Reshaping a nanobody against a bacterial DUF4258 protein

The starting design is a nanobody of 120 residues that lies against a bacterial DUF4258 domain-containing protein, using all three binding loops and one framework residue. Every structure here is predicted, and each verdict on binding is computed from those structures rather than measured.

Target: MLEPPGLRFIRAHVRAKRYRLTTHATTVRLERSITIPALERALLTGEIIERYPHDRPYPSCLVFGWLASGDPLHVVCSRGNIEPALRIVTLYEPEDALWGSDYKTRKVRK

Starting nanobody: EVQLVESGGGLVQPGGSLRLSCTTSTSYFSIYFMGWYRQAPGKQRELVASILDDGNTDYADSMKGRFTISRDNARNTVFLEMNNLTTEDTAVYYCNALFLHRGDTKDDYWGQGTQVTVSS

In silico complex, binder last:
């Protein structure tokens, strides 16, 4: 079984341009006018805040990083068996309704 | 809610072939990761094959070379072509549609399954 991607894995693959965005992630990136260099910078300087070892089809994690604008960015990354092994599954700006002011701590939901 | 309807199961002799289909109710089919799983009596559900939104496929080791997953986004349908079947392939086969919205939020839908029985 693969483990969720760690920061070393993510950063090495990002630097090598060995990754792929999903159709959804590409759509969101373009709608939000996030350039590829900006996404990569957020991944290269960000931190893993959650891990999902049981995600299907592949284990994944949540990276928190910053855009140049000062806006927070959450990026879901998966590690699979097929090249490119790193996939950017989705990305979004964390909502204040769901995340604390640190953008890393989930608010309690009912 | 997304409805998934599997079809194409049935009784087949060893060495035979079947083609399973799974039609979805969503107009957003193209963003979903699709998969086929199976569950034999007394066993855990296991992955058979998956196909990502970009068409890339992955197979469980024991299925490689015999089974082919494909998708037709225009018809909101995923297929599983099964060849050279053996009695060990007897199971209920389930279609799965998966889309990850956010870190903790996902669409994870399952069909009701279609029975495949390989018997001489």
């Amino acid at each position: 079984m693969l483990e969720p991607p760690g920061l070393r894995f993510i950063r090495a693959h990002v630097r090598a341009k060995r990754y792929r965005l999903t159709t959804h992630a590409t759509t969101v990136r373009l709608e939000r006018s996030i350039t590829i260099p900006a996404l990569e910078r957020a991944l290269l300087t960000g931190e893993i805040i959650e891990r999902y070892p049981h995600d299907r089809p592949y284990p994944s994690c949540l990276v928190f990083g910053w855009l140049a604008s000062g806006d927070p960015l959450h990026v879901v990354c998966s590690r699979g068996n097929i090249e490119p092994a790193l996939r950017i599954v989705t990305l979004y700006e964390p909502e204040d309704a769901l995340w604390g002011s640190d953008y890393k701590t989930r608010k309690v939901r009912k | 809610e997304v409805q998934l309807v599997e079809s194409g199961g049935g009784l087949v002799q060893p060495g035979g072939s079947l083609r399973l289909s799974c039609t979805t109710s969503t107009s957003y089919f193209s963003i979903y990761f699709m998969g086929w799983y199976r569950q034999a009596p007394g066993k855990q559900r296991e992955l058979v094959a998956s196909i990502l939104d970009d068409g890339n496929t992955d197979y469980a080791d024991s299925m490689k070379g015999r089974f082919t997953i494909s998708r037709d986004n225009a018809r909101n349908t995923v297929f599983l072509e099964m060849n050279n079947l053996t009695t060990e392939d007897t199971a209920v086969y389930y279609c799965n549609a998966l889309f990850l919205h956010r870190g903790d939020t996902k669409d994870d839908y399952w069909g009701q399954g279609t029975q495949v029985t390989v018997s001489s």

Numbering is sequential along each chain, with no antibody scheme. In CDR1, the binder's Phe33 rests on the target's Thr22 and Pro57. In CDR2, Asp53 hydrogen-bonds to target Thr23, and Asp54 forms salt bridges with target Arg20 and Arg87. Framework Tyr37 joins Asn96, Leu98 and Asp108 of CDR3 around target Arg56, while the middle of CDR3 runs along target Val89, Thr90 and Tyr92.

Each mutant is built on the best design so far, called the incumbent, and compared with it. Substitutions are always in the binder.

1. What happens with serine in place of Phe29 and valine in place of Asn56? Phe29, in CDR1, has no steady target contact, and Asn56, in CDR2, only grazes the target's Arg20 and Arg87. Predicted binding is greatly improved, and this mutant becomes the incumbent. Val56 packs against target Ile82, while Ser29 just brushes target Thr23. The pose shifts: binder Tyr32 settles onto target Thr22, Pro57 and Val89, though a few contacts elsewhere lapse. The new hydrophobic packing plausibly helps, but the credit cannot be divided between the substitutions.

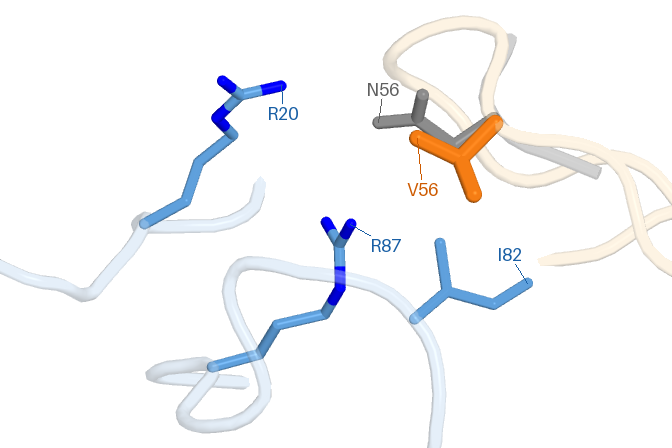
Valine in place of Asn56 near target Arg20, Ile82 and Arg87, with the old side chain gray, the new one orange and target residues blue. Here and below, any dashes link polar atoms that lie close in one sampled model; the description keeps to bonds found in a majority of the models.

2. How does the design fare with glutamate in place of Asp54 and glycine in place of Asp108? Asp54 pairs with target Arg20 and Arg87, and Asp108 with target Arg56. The mutant is far less likely to bind, by the model, which finds no reliable pose for it. Glycine removes one charge and glutamate sets the other on a longer arm, so salt bridges may suffer at both sites.

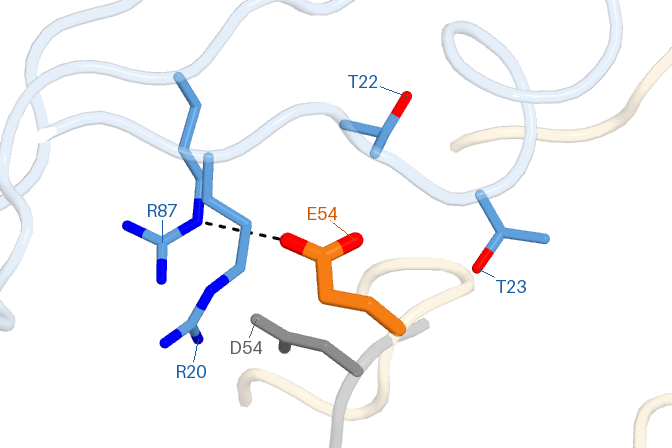
Glutamate in place of Asp54, with target Arg20, Thr22, Thr23 and Arg87.

3. What follows from leucine in place of Thr57 and tryptophan in place of Asn96? Thr57 lightly touches target Ile82, and Asn96 hydrogen-bonds to target Arg56. The pair comes out far behind in the prediction. Leu57 remains marginal, and Trp96 packs on target Pro57. Binder Trp110 now meets target Arg56, but that arginine loses its hydrogen bonds from both position 96 and binder Tyr37. The large ring probably disturbs a site suited to polar partners.

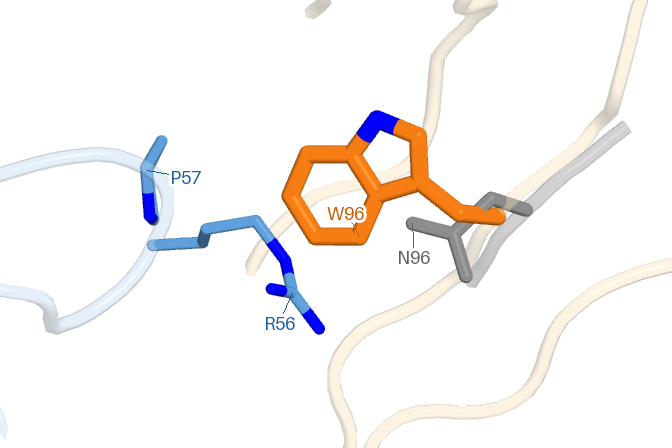
Tryptophan in place of Asn96, with target Arg56 and Pro57.

4. What is the effect of histidine in place of Arg102 and tyrosine in place of Lys106? In the incumbent's CDR3, Arg102 forms a salt bridge with target Glu31, while Lys106 forms one with target Asp55 and hydrogen-bonds to the backbone of target Arg56. The substitutions are expected to reduce affinity sharply. His102 finds a hydrogen bond to target Glu95, but Tyr106 only skims the lysine's former partners. Giving up both positive charges beside acidic residues is the likely cost.

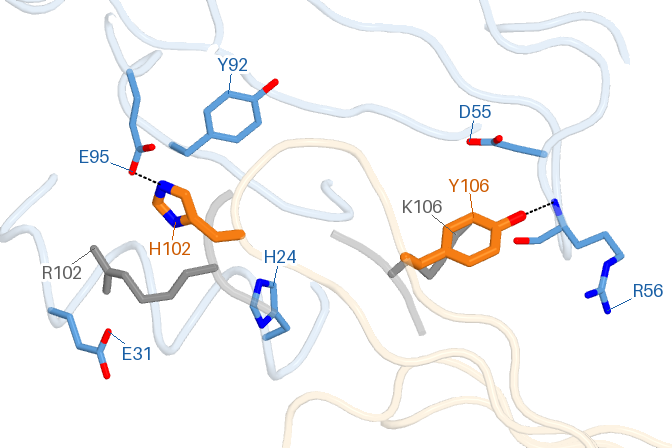
Histidine in place of Arg102 and tyrosine in place of Lys106, with target residues including Glu31, Asp55, Arg56 and Glu95.

5. What does proline in place of Asp104 do? This CDR3 aspartate lies against target Tyr92 and forms a salt bridge with target Arg106. The substitution is computed to be favorable and is carried forward. Pro104 gives up the salt bridge but packs on target Tyr52 as well as Tyr92. Nearby, binder His101 gains a backbone hydrogen bond to target Thr90, and binder Arg102 reaches target Val28. Proline suits aromatic neighbors and restricts the backbone, so it may hold the loop in a better-fitting shape.

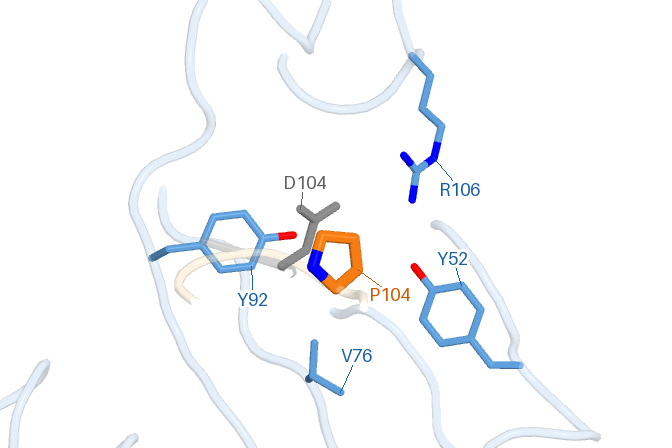
Proline in place of Asp104, with target Tyr52, Val76, Tyr92 and Arg106.

6. How do glutamate in place of Asp58 and alanine in place of Pro104 compare? Asp58, in CDR2, has only a faint contact with target Tyr58, and Pro104 sits against the target's Tyr52 and Tyr92. Predicted binding is reduced. Glu58 hydrogen-bonds to target Tyr58 and packs on it and Ile82. Ala104, however, keeps only Tyr92, and CDR3 loses its backbone bond to target Thr90 and its contact with Val28. This reverses the proline's gains, which points to the alanine without isolating it.

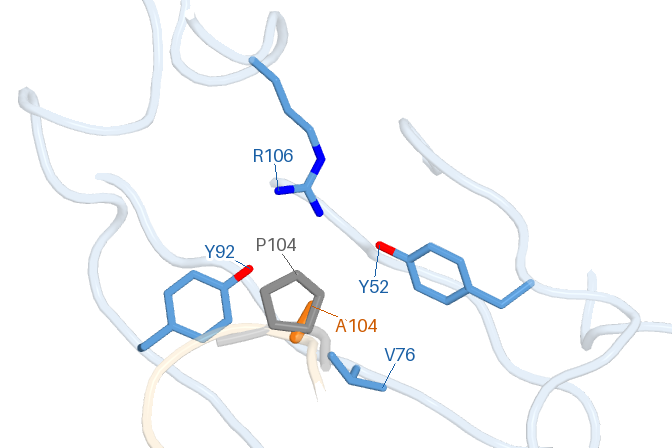
Alanine in place of Pro104, with target Tyr52, Val76, Tyr92 and Arg106.

7. What happens with asparagine in place of Asp53? The aspartate packs on target Thr22 and hydrogen-bonds to both the side chain and backbone of Thr23. By the model, this mutant is much less likely to bind. Asn53 hardly reaches either threonine, despite its similar size. Target Thr23 lies at the start of a helix, where exposed backbone NH groups welcome a negative charge, so a neutral amide is probably a poor stand-in.

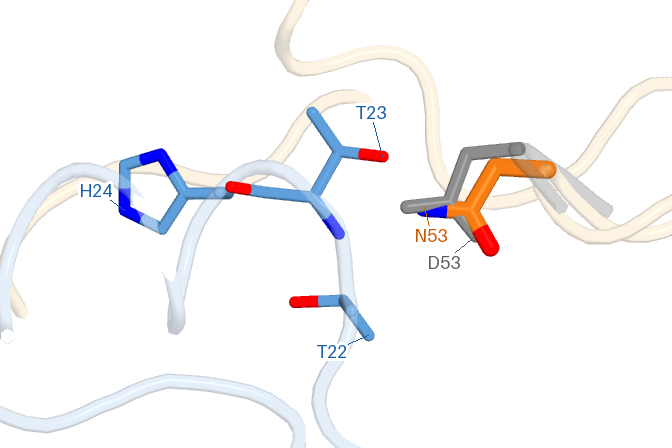
Asparagine in place of Asp53, with target Thr22, Thr23 and His24.

8. What comes of tyrosine in place of Asn96 and methionine in place of Lys106? Both original residues hydrogen-bond to target Arg56, and the lysine also pairs with target Asp55. The combination is computed to be strongly unfavorable. Tyr96 packs on the arginine without a hydrogen bond, and Met106 merely grazes target Asp55 and Val89. Binder Leu98 also leaves the arginine, and the backbone bond to target Thr90 disappears. As in mutants 3 and 4, lost polar contacts seem to outweigh the added packing.

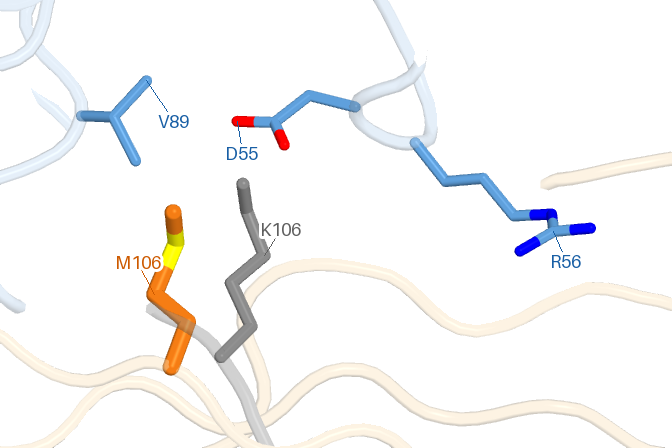
Methionine in place of Lys106, with target Asp55, Arg56 and Val89.

9. Where do isoleucine in place of Tyr32 and leucine in place of Asp53 leave the design? Tyr32 covers target Thr22, Pro57 and Val89, and Asp53 holds Thr23. The mutant falls far behind in the prediction, with no dependable pose to inspect. Leucine's side chain cannot hydrogen-bond, and mutant 7 suggests that losing the carboxylate could suffice. The isoleucine's share is unknown.

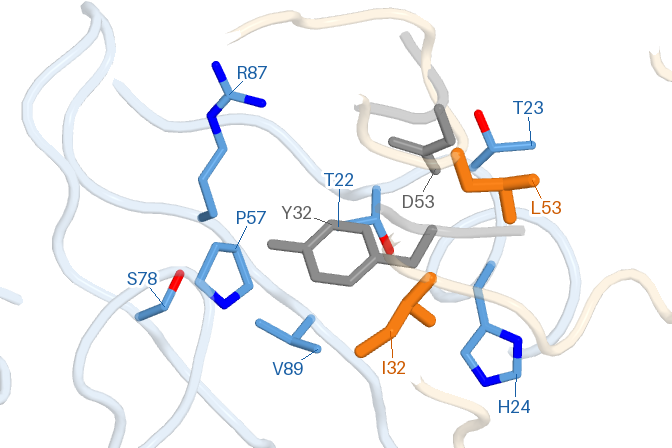
Isoleucine in place of Tyr32 and leucine in place of Asp53, with target residues including Thr22, Thr23, Pro57 and Val89.

10. What about glutamate in place of Asp53, the residue that packs on target Thr22 and bonds to Thr23? Predicted binding is essentially unchanged, and the incumbent stays. Glu53 packs on both threonines and keeps the hydrogen bond to the Thr23 backbone, though not the one to its side chain. Set beside asparagine and leucine, this suggests that charge matters more here than exact length.

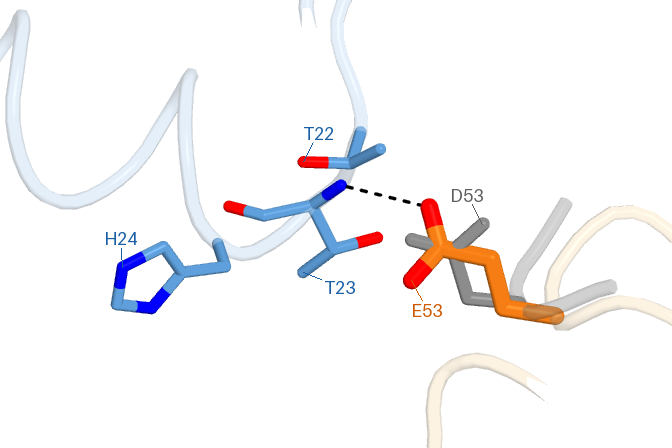
Glutamate in place of Asp53, with target Thr22, Thr23 and His24.

11. What results from tryptophan in place of Phe33 and asparagine in place of His101? Phe33 rests on target Pro57, and the backbone of His101 hydrogen-bonds to target His24 and Thr90. The mutant comes out about level in the prediction and is not kept. All these contacts persist, presumably because tryptophan still offers an aromatic face and backbone bonds need no particular side chain.

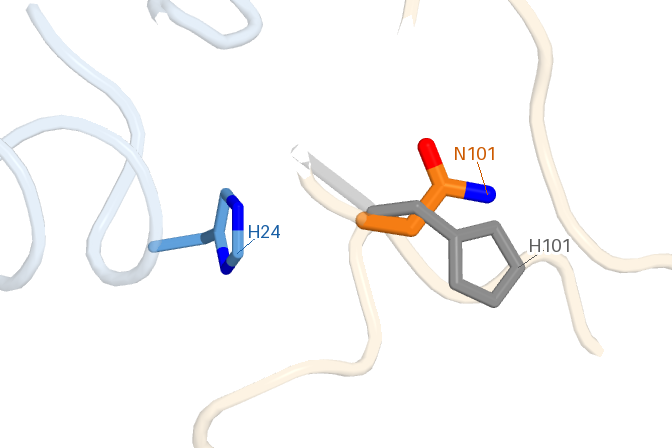
Asparagine in place of His101, with target His24.

12. How does glutamine in place of Gly103 fare? This CDR3 glycine makes only slight contact with target Thr90 and Tyr92. The substitution is expected to reduce affinity greatly. Gln103 packs on the target's Tyr92, Glu95 and Leu98, but its neighbors in the loop lose the backbone bond to target Thr90 and the packing on target Val28 and Tyr52. The loop probably needs glycine's small size or backbone freedom to lie properly.

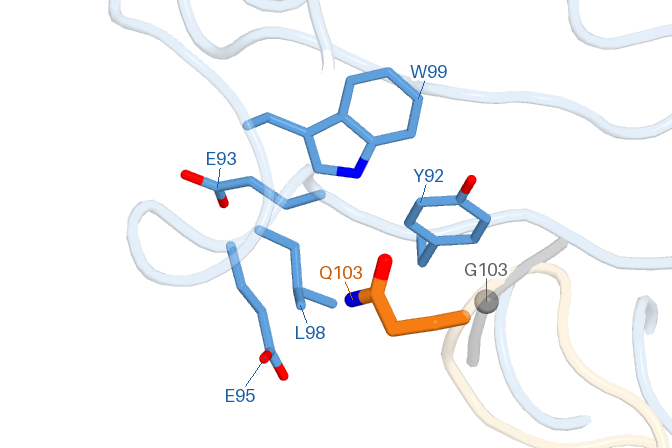
Glutamine in place of Gly103, with target residues including Tyr92, Glu95 and Leu98.

13. What does tryptophan in place of Phe33 do alone, at the contact with target Pro57? The mutant is about as likely to bind as the incumbent, by the model, so phenylalanine stays. Trp33 packs on the same proline, and binder Arg102 picks up target Tyr92. The larger ring finds no additional partner, which may explain the tie.

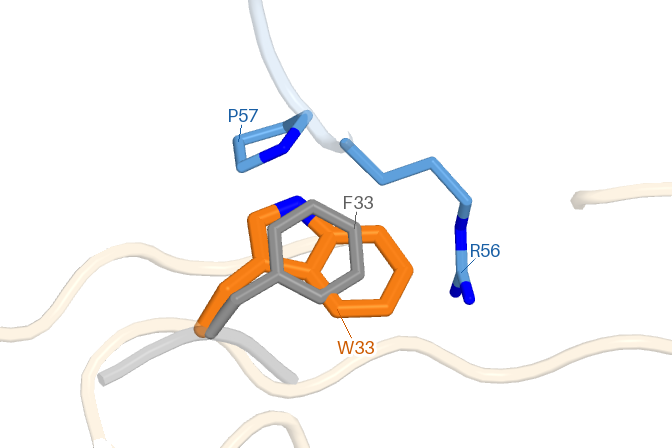
Tryptophan in place of Phe33, with target Arg56 and Pro57.

14. What happens with leucine in place of Ile31 and proline in place of Leu100? Ile31, in CDR1, has no lasting target contact, while Leu100, in CDR3, packs on target Thr22, His24 and Val89. This mutant comes out ahead in the prediction and becomes the incumbent. Leu31 also stays off the target, and Pro100 retains His24 and Val89. Binder Arg102 gains target Tyr92, but binder Pro104 loses it, and binder His101 loses its bond to target His24. These contacts do not explain the gain. A stiffer CDR3 might, though the proline is not tested alone.

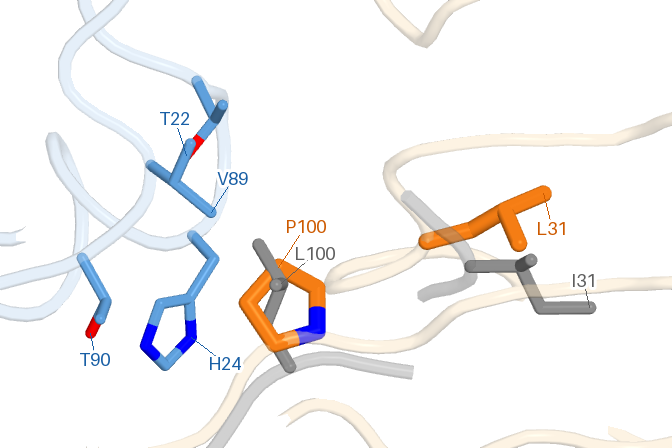
Proline in place of Leu100 and leucine in place of Ile31, with target Thr22, His24, Val89 and Thr90.

15. What is the effect of histidine in place of Tyr32 and glutamine in place of His101? Tyr32 spans target Thr22, Pro57 and Val89, and His101 bonds through its backbone to target Thr90. The pair is computed to be unfavorable. Gln101 keeps that bond and adds one to target His24, but His32 no longer reaches Val89. Since position 101 tolerates an amide in mutant 11, the smaller, more polar ring at 32 is the likelier cause.

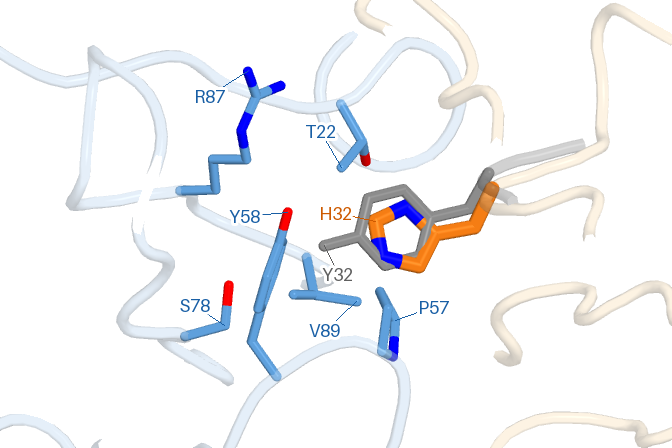
Histidine in place of Tyr32, with target residues including Thr22, Pro57 and Val89.

16. What follows from arginine in place of Val56 and phenylalanine in place of Leu98? Val56 packs on target Ile82, and Leu98 on target Arg56. Predicted binding is sharply reduced. Phe98 keeps the leucine's partner, but the new arginine sits close to the target's Arg20 and Arg87. The pose shifts, parting binder Leu52 from target Arg87 and breaking the backbone bond to target Thr90. Repulsion between like charges is a plausible cause, although the phenylalanine may contribute.

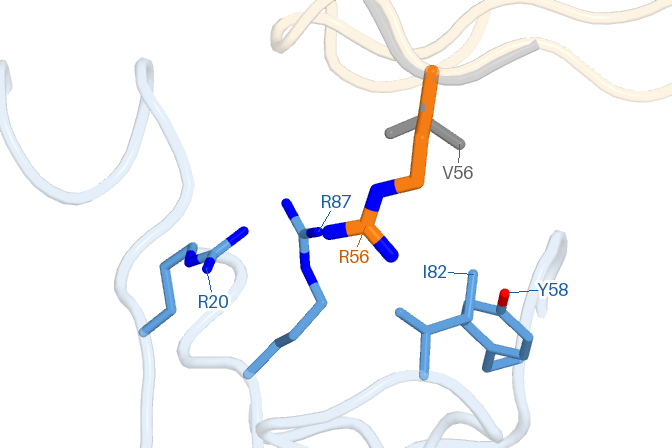
Arginine in place of Val56, with target Arg20, Tyr58, Ile82 and Arg87 and the old binder laid onto the new pose.

17. How does the design respond to glutamine in place of Gly103 and arginine in place of Asp108? Gly103 brushes target Val76, Thr90 and Tyr92, and Asp108 forms a salt bridge with target Arg56. The mutant is far less likely to bind, by the model, and its placement is too uncertain to read. The glutamine is already costly alone in mutant 12, and a positive charge facing target Arg56 probably adds to the harm.

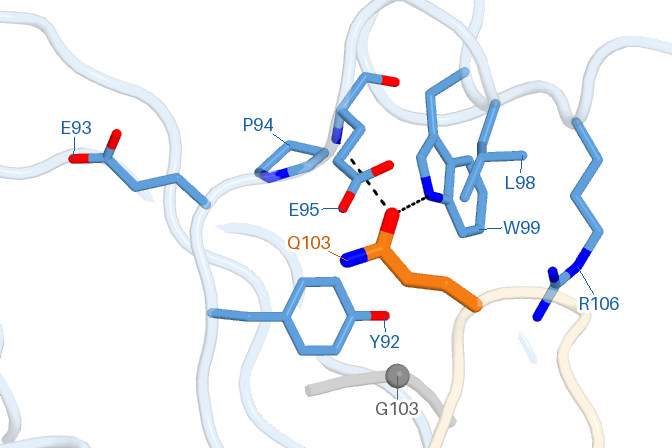
Glutamine in place of Gly103, with target residues including Tyr92, Glu95, Leu98 and Arg106.

The best design overall is mutant 14, which carries Ser29, Leu31, Val56, Pro100 and Pro104. It comes out far ahead of the start in the prediction, and its interface is modelled with confidence.

Final nanobody: EVQLVESGGGLVQPGGSLRLSCTTSTSYSSLYFMGWYRQAPGKQRELVASILDDGVTDYADSMKGRFTISRDNARNTVFLEMNNLTTEDTAVYYCNALFPHRGPTKDDYWGQGTQVTVSS

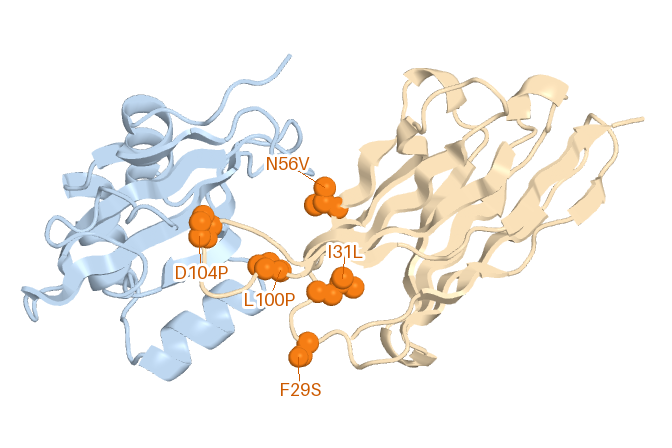
The final complex, with the target pale blue, the binder pale orange and side chains that differ from the start as orange spheres.

Against this target, the predictions favor a binder that matches its charged and polar sites. Binder position 53 needs a carboxylate for target Thr23, either aspartate or glutamate. Asp54 serves the target's Arg20 and Arg87, while Tyr37, Asn96 and Asp108 give target Arg56 polar partners. Lys106 and Arg102 meet the target's Asp55 and Glu31. Apart from position 53, the evidence for these comes from paired substitutions or from contacts alone.

For packing, the predictions favor tyrosine at binder position 32 over target Thr22, Pro57 and Val89, phenylalanine or tryptophan at 33, and a small hydrophobic residue at 56 against target Ile82. In CDR3 they favor proline at 104, probably proline at 100, and glycine at 103, with the backbone of 101 bonded to target Thr90. They disfavor a neutral residue at 53, bulky rings at 96, loss of the charge at 106, positive charges facing the target's arginines from 56 or 108, and added bulk at 103, even when it brings new contacts.